# Nanobody variants modelled against the UPF0235 protein Dalk_4809

Target, the UPF0235 protein Dalk_4809 from Desulfobacterales: MMPGLVAEKDGGLVFPIKVLPRSSVNAVVGLQDGALKIKLKAPPVGGAANKMCIQFLAKTLKLPKSSIKILSGETGRSKQIMVRPREEGSKKELARLRKIIEELAV

Starting nanobody (VHH), numbered sequentially along the chain: EVQLVESGGGLVQTGGSLRLSCTASGSISIFGSMGWYRQVPGTQYELVAGITLDGGTLYEDSVKGRFTISRDNAKNTLYLQMNSLKPEDTGMYYCAGREVDTGERSWGQGTQVTVSS

Co-folded model of the target and the binder:
Amino acid sequence: MMPGLVAEKDGGLVFPIKVLPRSSVNAVVGLQDGALKIKLKAPPVGGAANKMCIQFLAKTLKLPKSSIKILSGETGRSKQIMVRPREEGSKKELARLRKIIEELAV
Amino acid sequence: EVQLVESGGGLVQTGGSLRLSCTASGSISIFGSMGWYRQVPGTQYELVAGITLDGGTLYEDSVKGRFTISRDNAKNTLYLQMNSLKPEDTGMYYCAGREVDTGERSWGQGTQVTVSS
């Protein structure tokens, strides 16, 4: 298990992100303070940034949006994200998702 | 365009140590994160270790406790100290850096590490 970024919880993976809203692009731009730094086009108001965040992560991880939850920080720029594998209970899919998430950071 | 050049690879016995260096042609502070990837022939690249501009680190499970990543911004150099090497660590090691503003990744050309039994 690689410490710091991604933790396994309840059959899914949990990782922190830090959102930079009102950007010109949607992109992962590395790590900041141990969290994935993500630029999003959406303004930082209402649910627009949260919806765009879930859409961006779903596309990036090739998961349905329903597999991605914001566990905490819905009103802030620092958020805890949970993702679940397409196939429930698949340890192979969890390992692949962990690898993708960690490789986004570097 | 910052160029990354790896060095320090070679042949070493099981249990031995190597120190990889990755020297940049310009400031490495343009990278929000840097890391080492490796590729065993016939496989995909895998992240071995990463380090952020503020000093946070992450390691692949199989190298944790054996490898240490570090960076020296004054020398524009990234290091990977590899201890207790195993045959499974054999592969081509690549330095990579991810630019802060764009998220674009720059790669070196690789340095070979071969661990004999």

Every structure and binding outcome described here came from prediction, and nothing was measured experimentally.

Design 1. The CDR3 changes p.Arg98Leu, p.Val100Ala and p.Gly103Ala were computed to be unfavorable relative to the template (the best design so far, here the starting nanobody). Binder Arg98 had lain against target Val29 and Val106 and hydrogen-bonded to the backbone of target Glu103 and Leu104, while the other two residues only grazed the target. The variant could not be placed reliably. Leucine's inability to form side-chain hydrogen bonds was a plausible cause, though not tested alone.

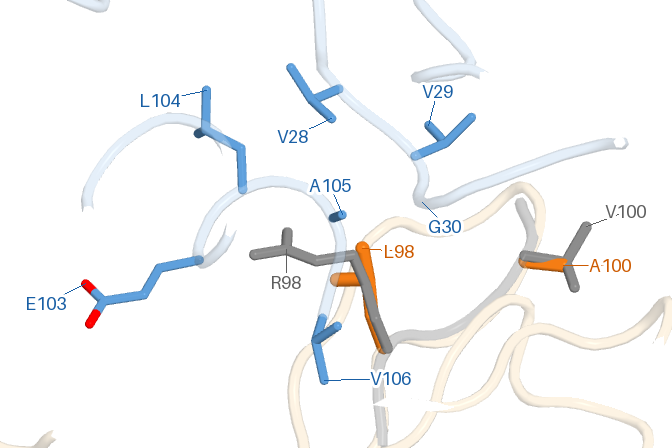
Changes p.Arg98Leu and p.Val100Ala overlaid on the template's pose near target Val29, Glu103, Leu104 and Val106, with old side chains gray, new ones orange and target residues blue. The close-ups each come from a single predicted structure, whose polar contacts are dashed; the text goes by what most predictions agree on, which may be fewer bonds.

Design 2. Combining p.Tyr59Phe in CDR2 with p.Val100Ile and p.Arg105Gln in CDR3 was computed to be neutral, and the template was kept. Binder Arg105 had hydrogen-bonded to the backbone of target Glu103 and Val106; glutamine held only Val106. Binder Phe59 gained a main-chain bond with target Met1, binder Arg98 gained a bond to the Val106 backbone, and binder Ile100 stayed peripheral. Gains and losses may have cancelled.

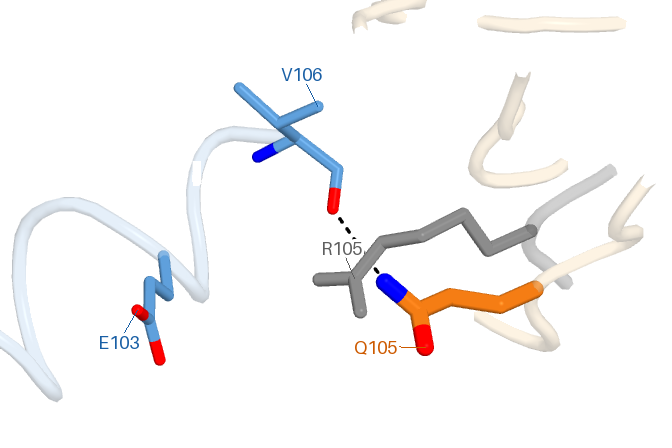
Change p.Arg105Gln beside target Glu103 and Val106.

Design 3. On its own, p.Asp101Gln in CDR3 made no appreciable computed difference and was not adopted. The aspartate had formed a backbone hydrogen bond with target Lys39, whereas glutamine merely brushed target Val25 and Lys39. Neither that bond nor the negative charge appeared essential.

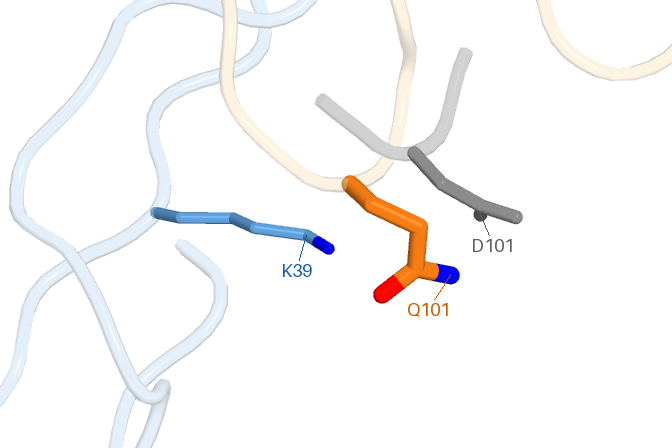
Change p.Asp101Gln beside target Lys39.

Design 4. The CDR3 change p.Arg98Lys was computed to be neither favorable nor unfavorable, leaving the template in place. Lysine kept the contact with target Val29 and the bond to the Leu104 backbone, and bonded to target Val106 instead of Glu103. Binder Ser33 and Tyr37 lost their bonds to target Ala105 and Val106, respectively. Another long, positively charged donor could apparently stand in for arginine.

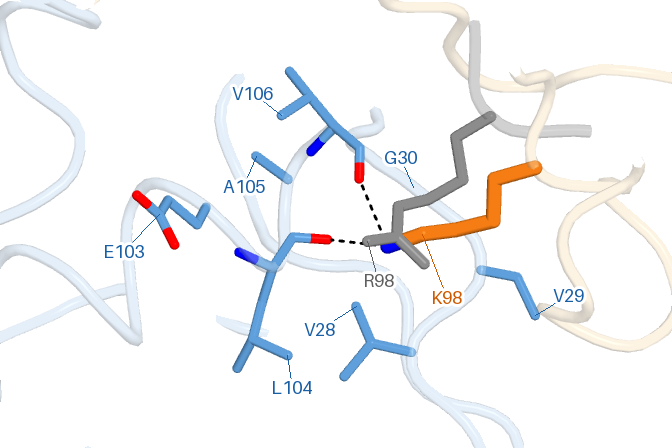
Change p.Arg98Lys among target Val29, Glu103, Leu104 and Val106.

Design 5. Together, p.Leu58Met in CDR2 and p.Glu99Asp and p.Asp101Gln in CDR3 were computed to be favorable, and this design became the template. Binder Leu58 had rested on target Met2; the longer, more flexible methionine also reached target Ala105. Binder Gln101 hydrogen-bonded to target Lys39, and binder position 99 still only skimmed target Val29. Since p.Asp101Gln alone had been neutral, the extra nonpolar contact may have helped, although it was not isolated.

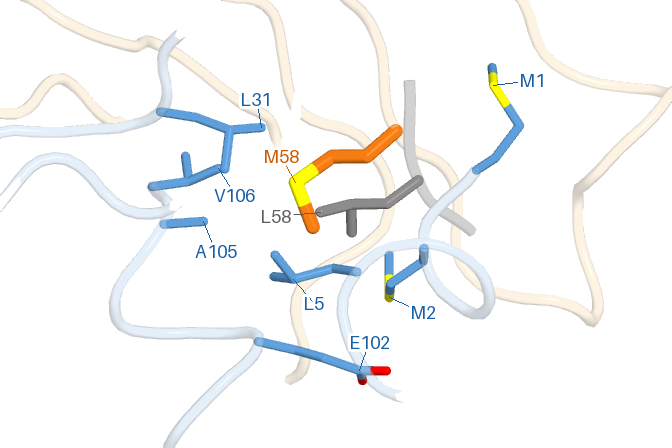
Change p.Leu58Met near target Met2 and Ala105.

Design 6. With p.Gly32Leu and p.Ser33Asp in CDR1 and p.Arg105Asn in CDR3, the computed outcome was strongly unfavorable. No dependable binding pose emerged. In the template, binder Gly32 lay just beside target Leu31, binder Ser33 hydrogen-bonded to the backbone of target Ala105, and both Ser33 and binder Arg105 leaned on target Val106. Aspartate cannot normally donate a hydrogen bond as serine does, and asparagine lacks arginine's reach, so either could have contributed.

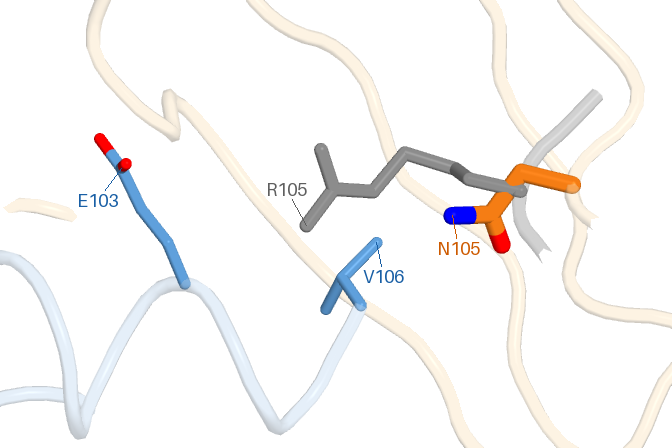
Change p.Arg105Asn overlaid on the template's pose beside target Glu103 and Val106.

Design 7. The set p.Ser33Asp and p.Gly35Arg (CDR1) with p.Thr52Asn (CDR2) was computed to be highly unfavorable. The nanobody's position became uncertain. Binder Gly35 had lightly touched target Val106, and binder Thr52 had rested against target Leu31. Besides removing the Ser33 hydroxyl, the changes brought bulk and charge next to nonpolar Val106, which may have crowded it.

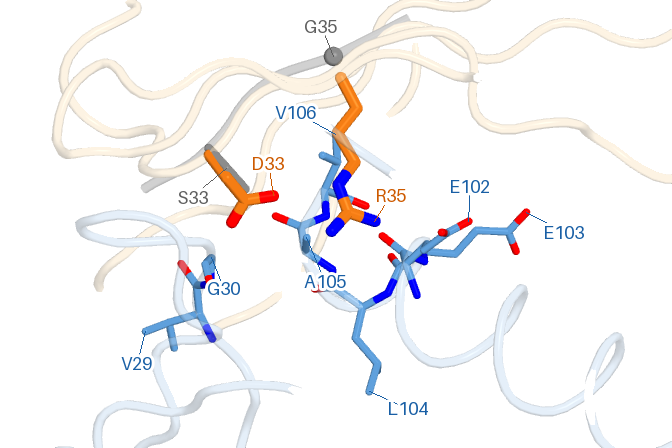
Changes p.Ser33Asp and p.Gly35Arg overlaid on the template's pose near target Ala105 and Val106.

Design 8. Introducing p.Ser33Val in CDR1, p.Thr57Tyr in CDR2 and p.Arg105Lys in CDR3 was computed to be markedly unfavorable. No trustworthy complex was obtained. Binder Thr57 had made only glancing contact with target Met1, and lysine preserved the charge of binder Arg105. Suspicion therefore fell on the branched valine, which lacks a hydroxyl for the backbone of target Ala105, but the other changes could not be excluded.

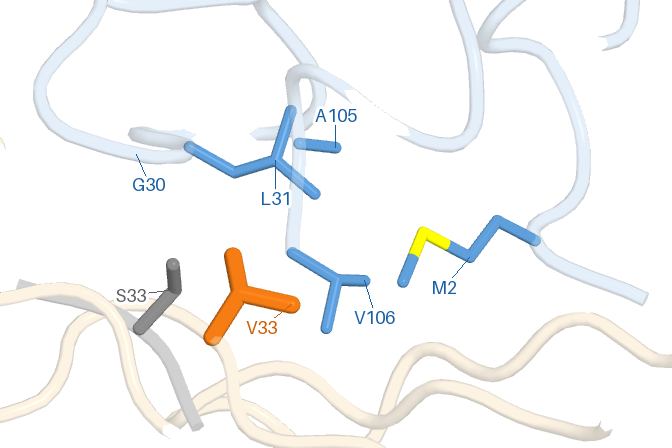
Change p.Ser33Val near target Gly30, Leu31, Ala105 and Val106.

Design 9. A large unfavorable effect was computed for p.Ser33Leu (CDR1), p.Gly50Leu (CDR2) and p.Gly103Arg (CDR3). Binder Gly50 had sat at the edge of target Val106, and binder Gly103 beside target strand residues Ala27 to Val29. All three changes enlarged small residues facing the target, and no reliable pose remained to show which mattered.

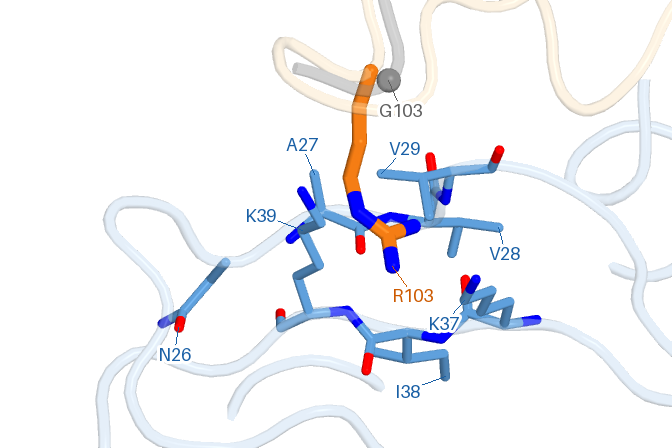
Change p.Gly103Arg overlaid on the template's pose near target Ala27, Val28 and Val29.

Design 10. The single CDR2 change p.Thr52Ser was computed to be strongly favorable and was carried into the new template. Serine lay against target Leu31 just as threonine had, and binder framework residue Asp61 gained contact with target Met1. Removing a methyl group while keeping the hydroxyl may have let the loop settle better, but the contacts did not explain so large a gain.

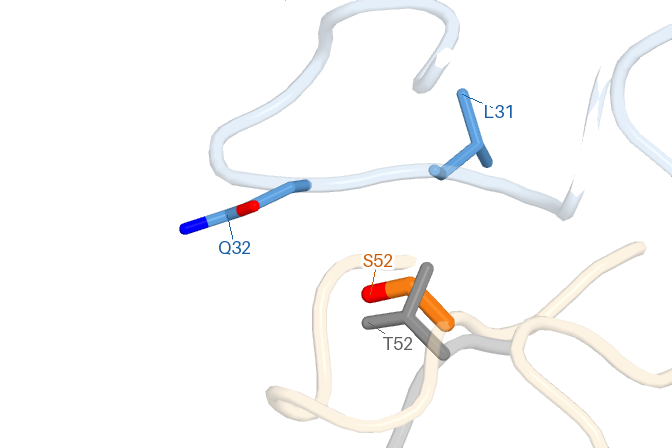
Change p.Thr52Ser beside target Leu31 and Gln32.

Design 11. The changes p.Ser52Ala and p.Asp54Pro in CDR2, with p.Thr102Val in CDR3, were computed to be very unfavorable. Alanine still met target Leu31, and binder Val102 remained marginal. Binder Asp54 had hydrogen-bonded to the backbone of target Asp33 despite their like charges; proline removed the repulsion but also the bond. Binder Tyr59 gained contact with target Met2, but binder Tyr45, Asp61 and Arg98 lost interactions with target Lys99, Met1 and Glu103, respectively. A reshaped CDR2 may have disturbed the wider interface.

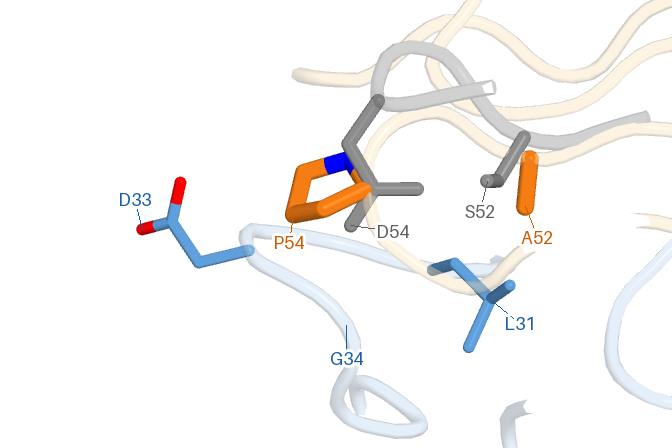
Changes p.Asp54Pro and p.Ser52Ala near target Leu31, Asp33 and Gly34, with the template overlaid on the variant's pose.

Design 12. When p.Ser33Leu (CDR1), p.Ser52Asp (CDR2) and p.Arg98Leu (CDR3) were combined, the result was computed to be strongly unfavorable. The model settled on no convincing arrangement. The leucines removed the binder's side-chain donors to the backbone of target Glu103, Leu104 and Ala105, and the aspartate placed a charge by nonpolar target Leu31. Any of these could have been costly.

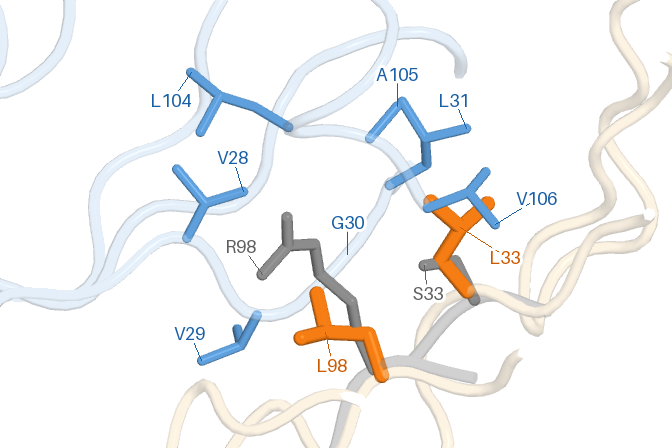
Changes p.Ser33Leu and p.Arg98Leu overlaid on the template's pose near target Gly30, Leu104, Ala105 and Val106.

Design 13. The combination of p.Ser33Met in CDR1, p.Asp54Ser in CDR2 and p.Gly103Leu in CDR3 was computed to be highly unfavorable. Its placement was unresolved. Binder Ser33 had fitted against target Gly30 while bonding to Ala105, a site that methionine may have overfilled. Altering the binder's link to target Asp33 or adding bulk beside target Ala27 to Val29 could also have mattered.

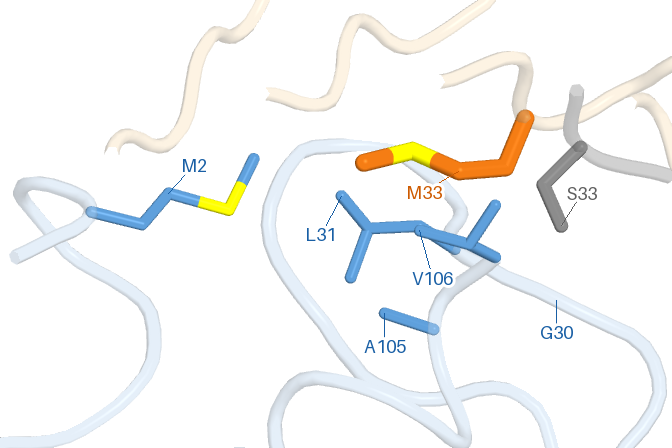
Change p.Ser33Met near target Gly30, Leu31 and Ala105.

Design 14. The computed effect of p.Ser33Asn (CDR1) with p.Ala96Thr and p.Asp99Ser (CDR3) was sharply unfavorable. Binder Ala96 and Asp99 had only fringed target Val106 and Val29, respectively, yet the variant had no credible pose. Asparagine can donate hydrogen bonds, so if binder position 33 was responsible, size probably mattered as well as polarity.

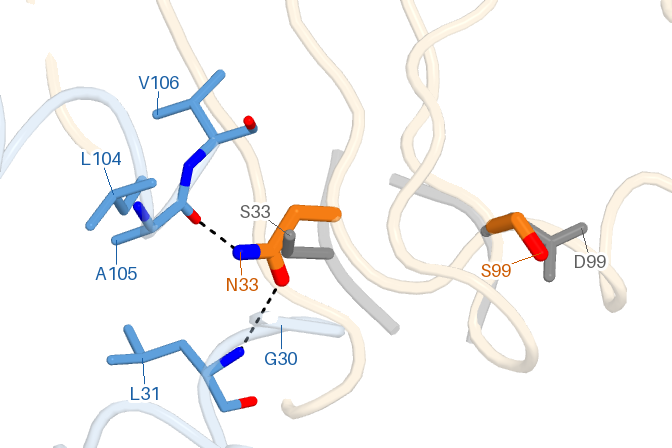
Changes p.Ser33Asn and p.Asp99Ser overlaid on the template's pose, with target Gly30, Leu31, Ala105 and Val106.

Design 15. Made alone, p.Gly50Arg in CDR2 was computed to be strongly unfavorable. Where glycine had scarcely reached target Val106, arginine pressed against target Leu104 and Val106 and hydrogen-bonded to the backbone of Val28 and Leu104. These contacts, however, belonged to a different pose. The original arrangement apparently could not accommodate this long, charged side chain.

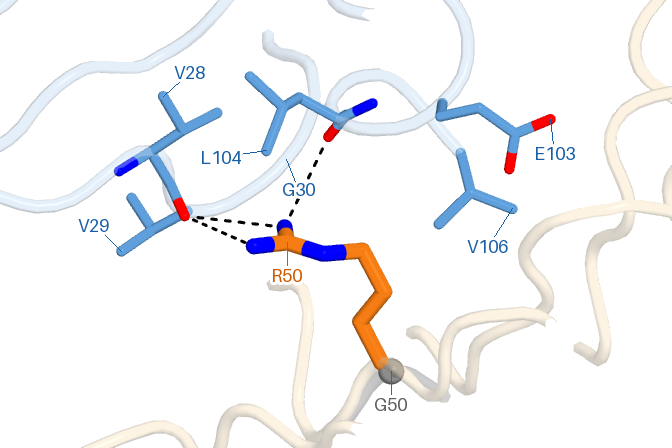
Change p.Gly50Arg near target Val28, Leu104 and Val106, with the template overlaid on the variant's pose.

Design 16. Jointly, p.Ser33Val (CDR1), p.Asp54Tyr (CDR2) and p.Arg98Met (CDR3) were computed to be very unfavorable. No well-defined complex resulted. All three original residues had hydrogen-bonded to the target backbone, at Ala105, at Asp33, and at Glu103 and Leu104, respectively. Methionine offered much of arginine's length without its donors, consistent with a need for polar chemistry at binder position 98.

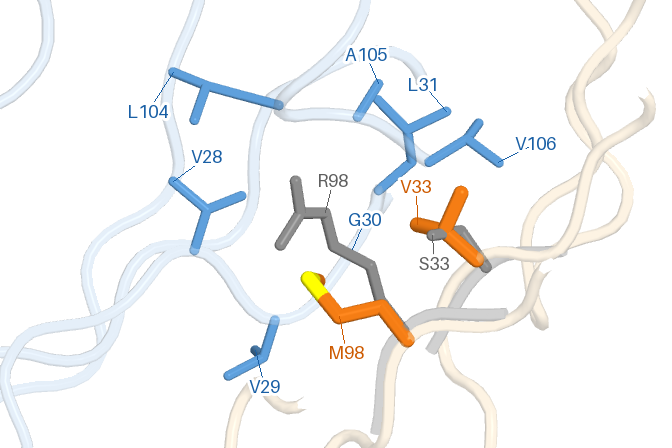
Changes p.Arg98Met and p.Ser33Val overlaid on the template's pose near target Gly30, Leu104, Ala105 and Val106.

Design 17. The changes p.Gly50Met and p.Tyr59Phe in CDR2, with p.Asp99Ser in CDR3, were computed to be favorable and were retained. Binder Met50 nestled among target Met2, Leu31, Ala105 and Val106, a nonpolar patch that glycine had left largely untouched. Binder Phe59 and Ser99 remained peripheral. Binder Gln44 gained contact with target Lys99, and binder Met58 with target Gly4 and Gly34, while binder Asp61 no longer rested on target Met1. Filling the patch with an uncharged, flexible side chain was the likeliest explanation, although p.Gly50Met was not tested alone.

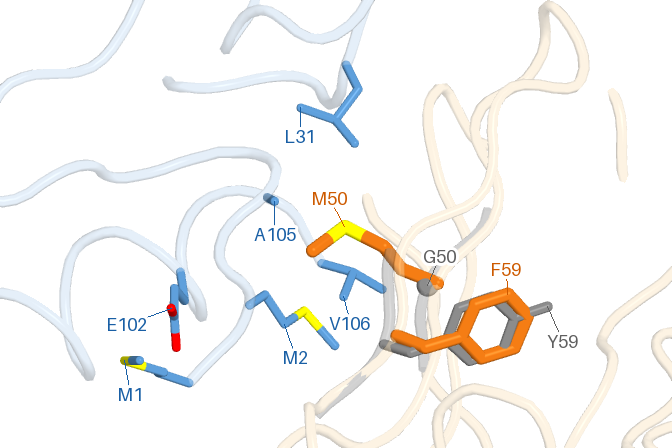
Changes p.Gly50Met and p.Tyr59Phe near target Met1, Met2, Leu31, Ala105 and Val106.

Design 17 was the best overall, computed to be far more favorable than the starting nanobody, with a confidently predicted interface. Relative to the start, it carried p.Gly50Met, p.Thr52Ser, p.Leu58Met, p.Tyr59Phe, p.Glu99Ser and p.Asp101Gln.

Final sequence: EVQLVESGGGLVQTGGSLRLSCTASGSISIFGSMGWYRQVPGTQYELVAMISLDGGTMFEDSVKGRFTISRDNAKNTLYLQMNSLKPEDTGMYYCAGRSVQTGERSWGQGTQVTVSS

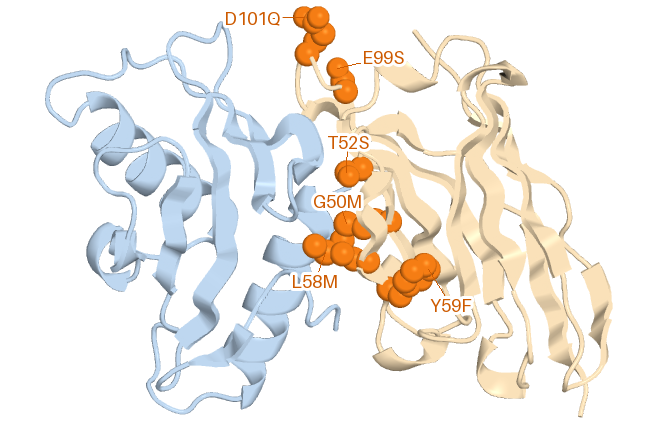
The final complex, with the target pale blue, the binder pale orange and side chains that differ from the start as orange spheres.

The predictions favored a binder that supplied hydrogen-bond donors to the backbone of target Glu103 to Val106, at the end of a helix. Binder Ser33, Tyr37, Arg98 and Arg105 served this role. Position 33 appeared to need a small hydroxyl side chain: every design replacing it lost a reliable pose, although each carried other changes. Position 98 accepted lysine as well as arginine, and glutamine was tolerated at 105 within one combination.

Around target Met2 and Leu31, the predictions favored methionine at binder positions 50 and 58, each introduced alongside other changes, and serine at 52, the only gain traced to a single change. At the margins, binder Asp54 bonded to target Asp33, binder Val100 and Gln101 to target Lys39, and the framework held target Met1 and Lys99. The clearest change to avoid was arginine at binder position 50. On the weaker evidence of combined changes, the predictions also disfavored nonpolar residues at binder position 98, replacement of Asp54, and larger side chains at positions 33, 35 and 103.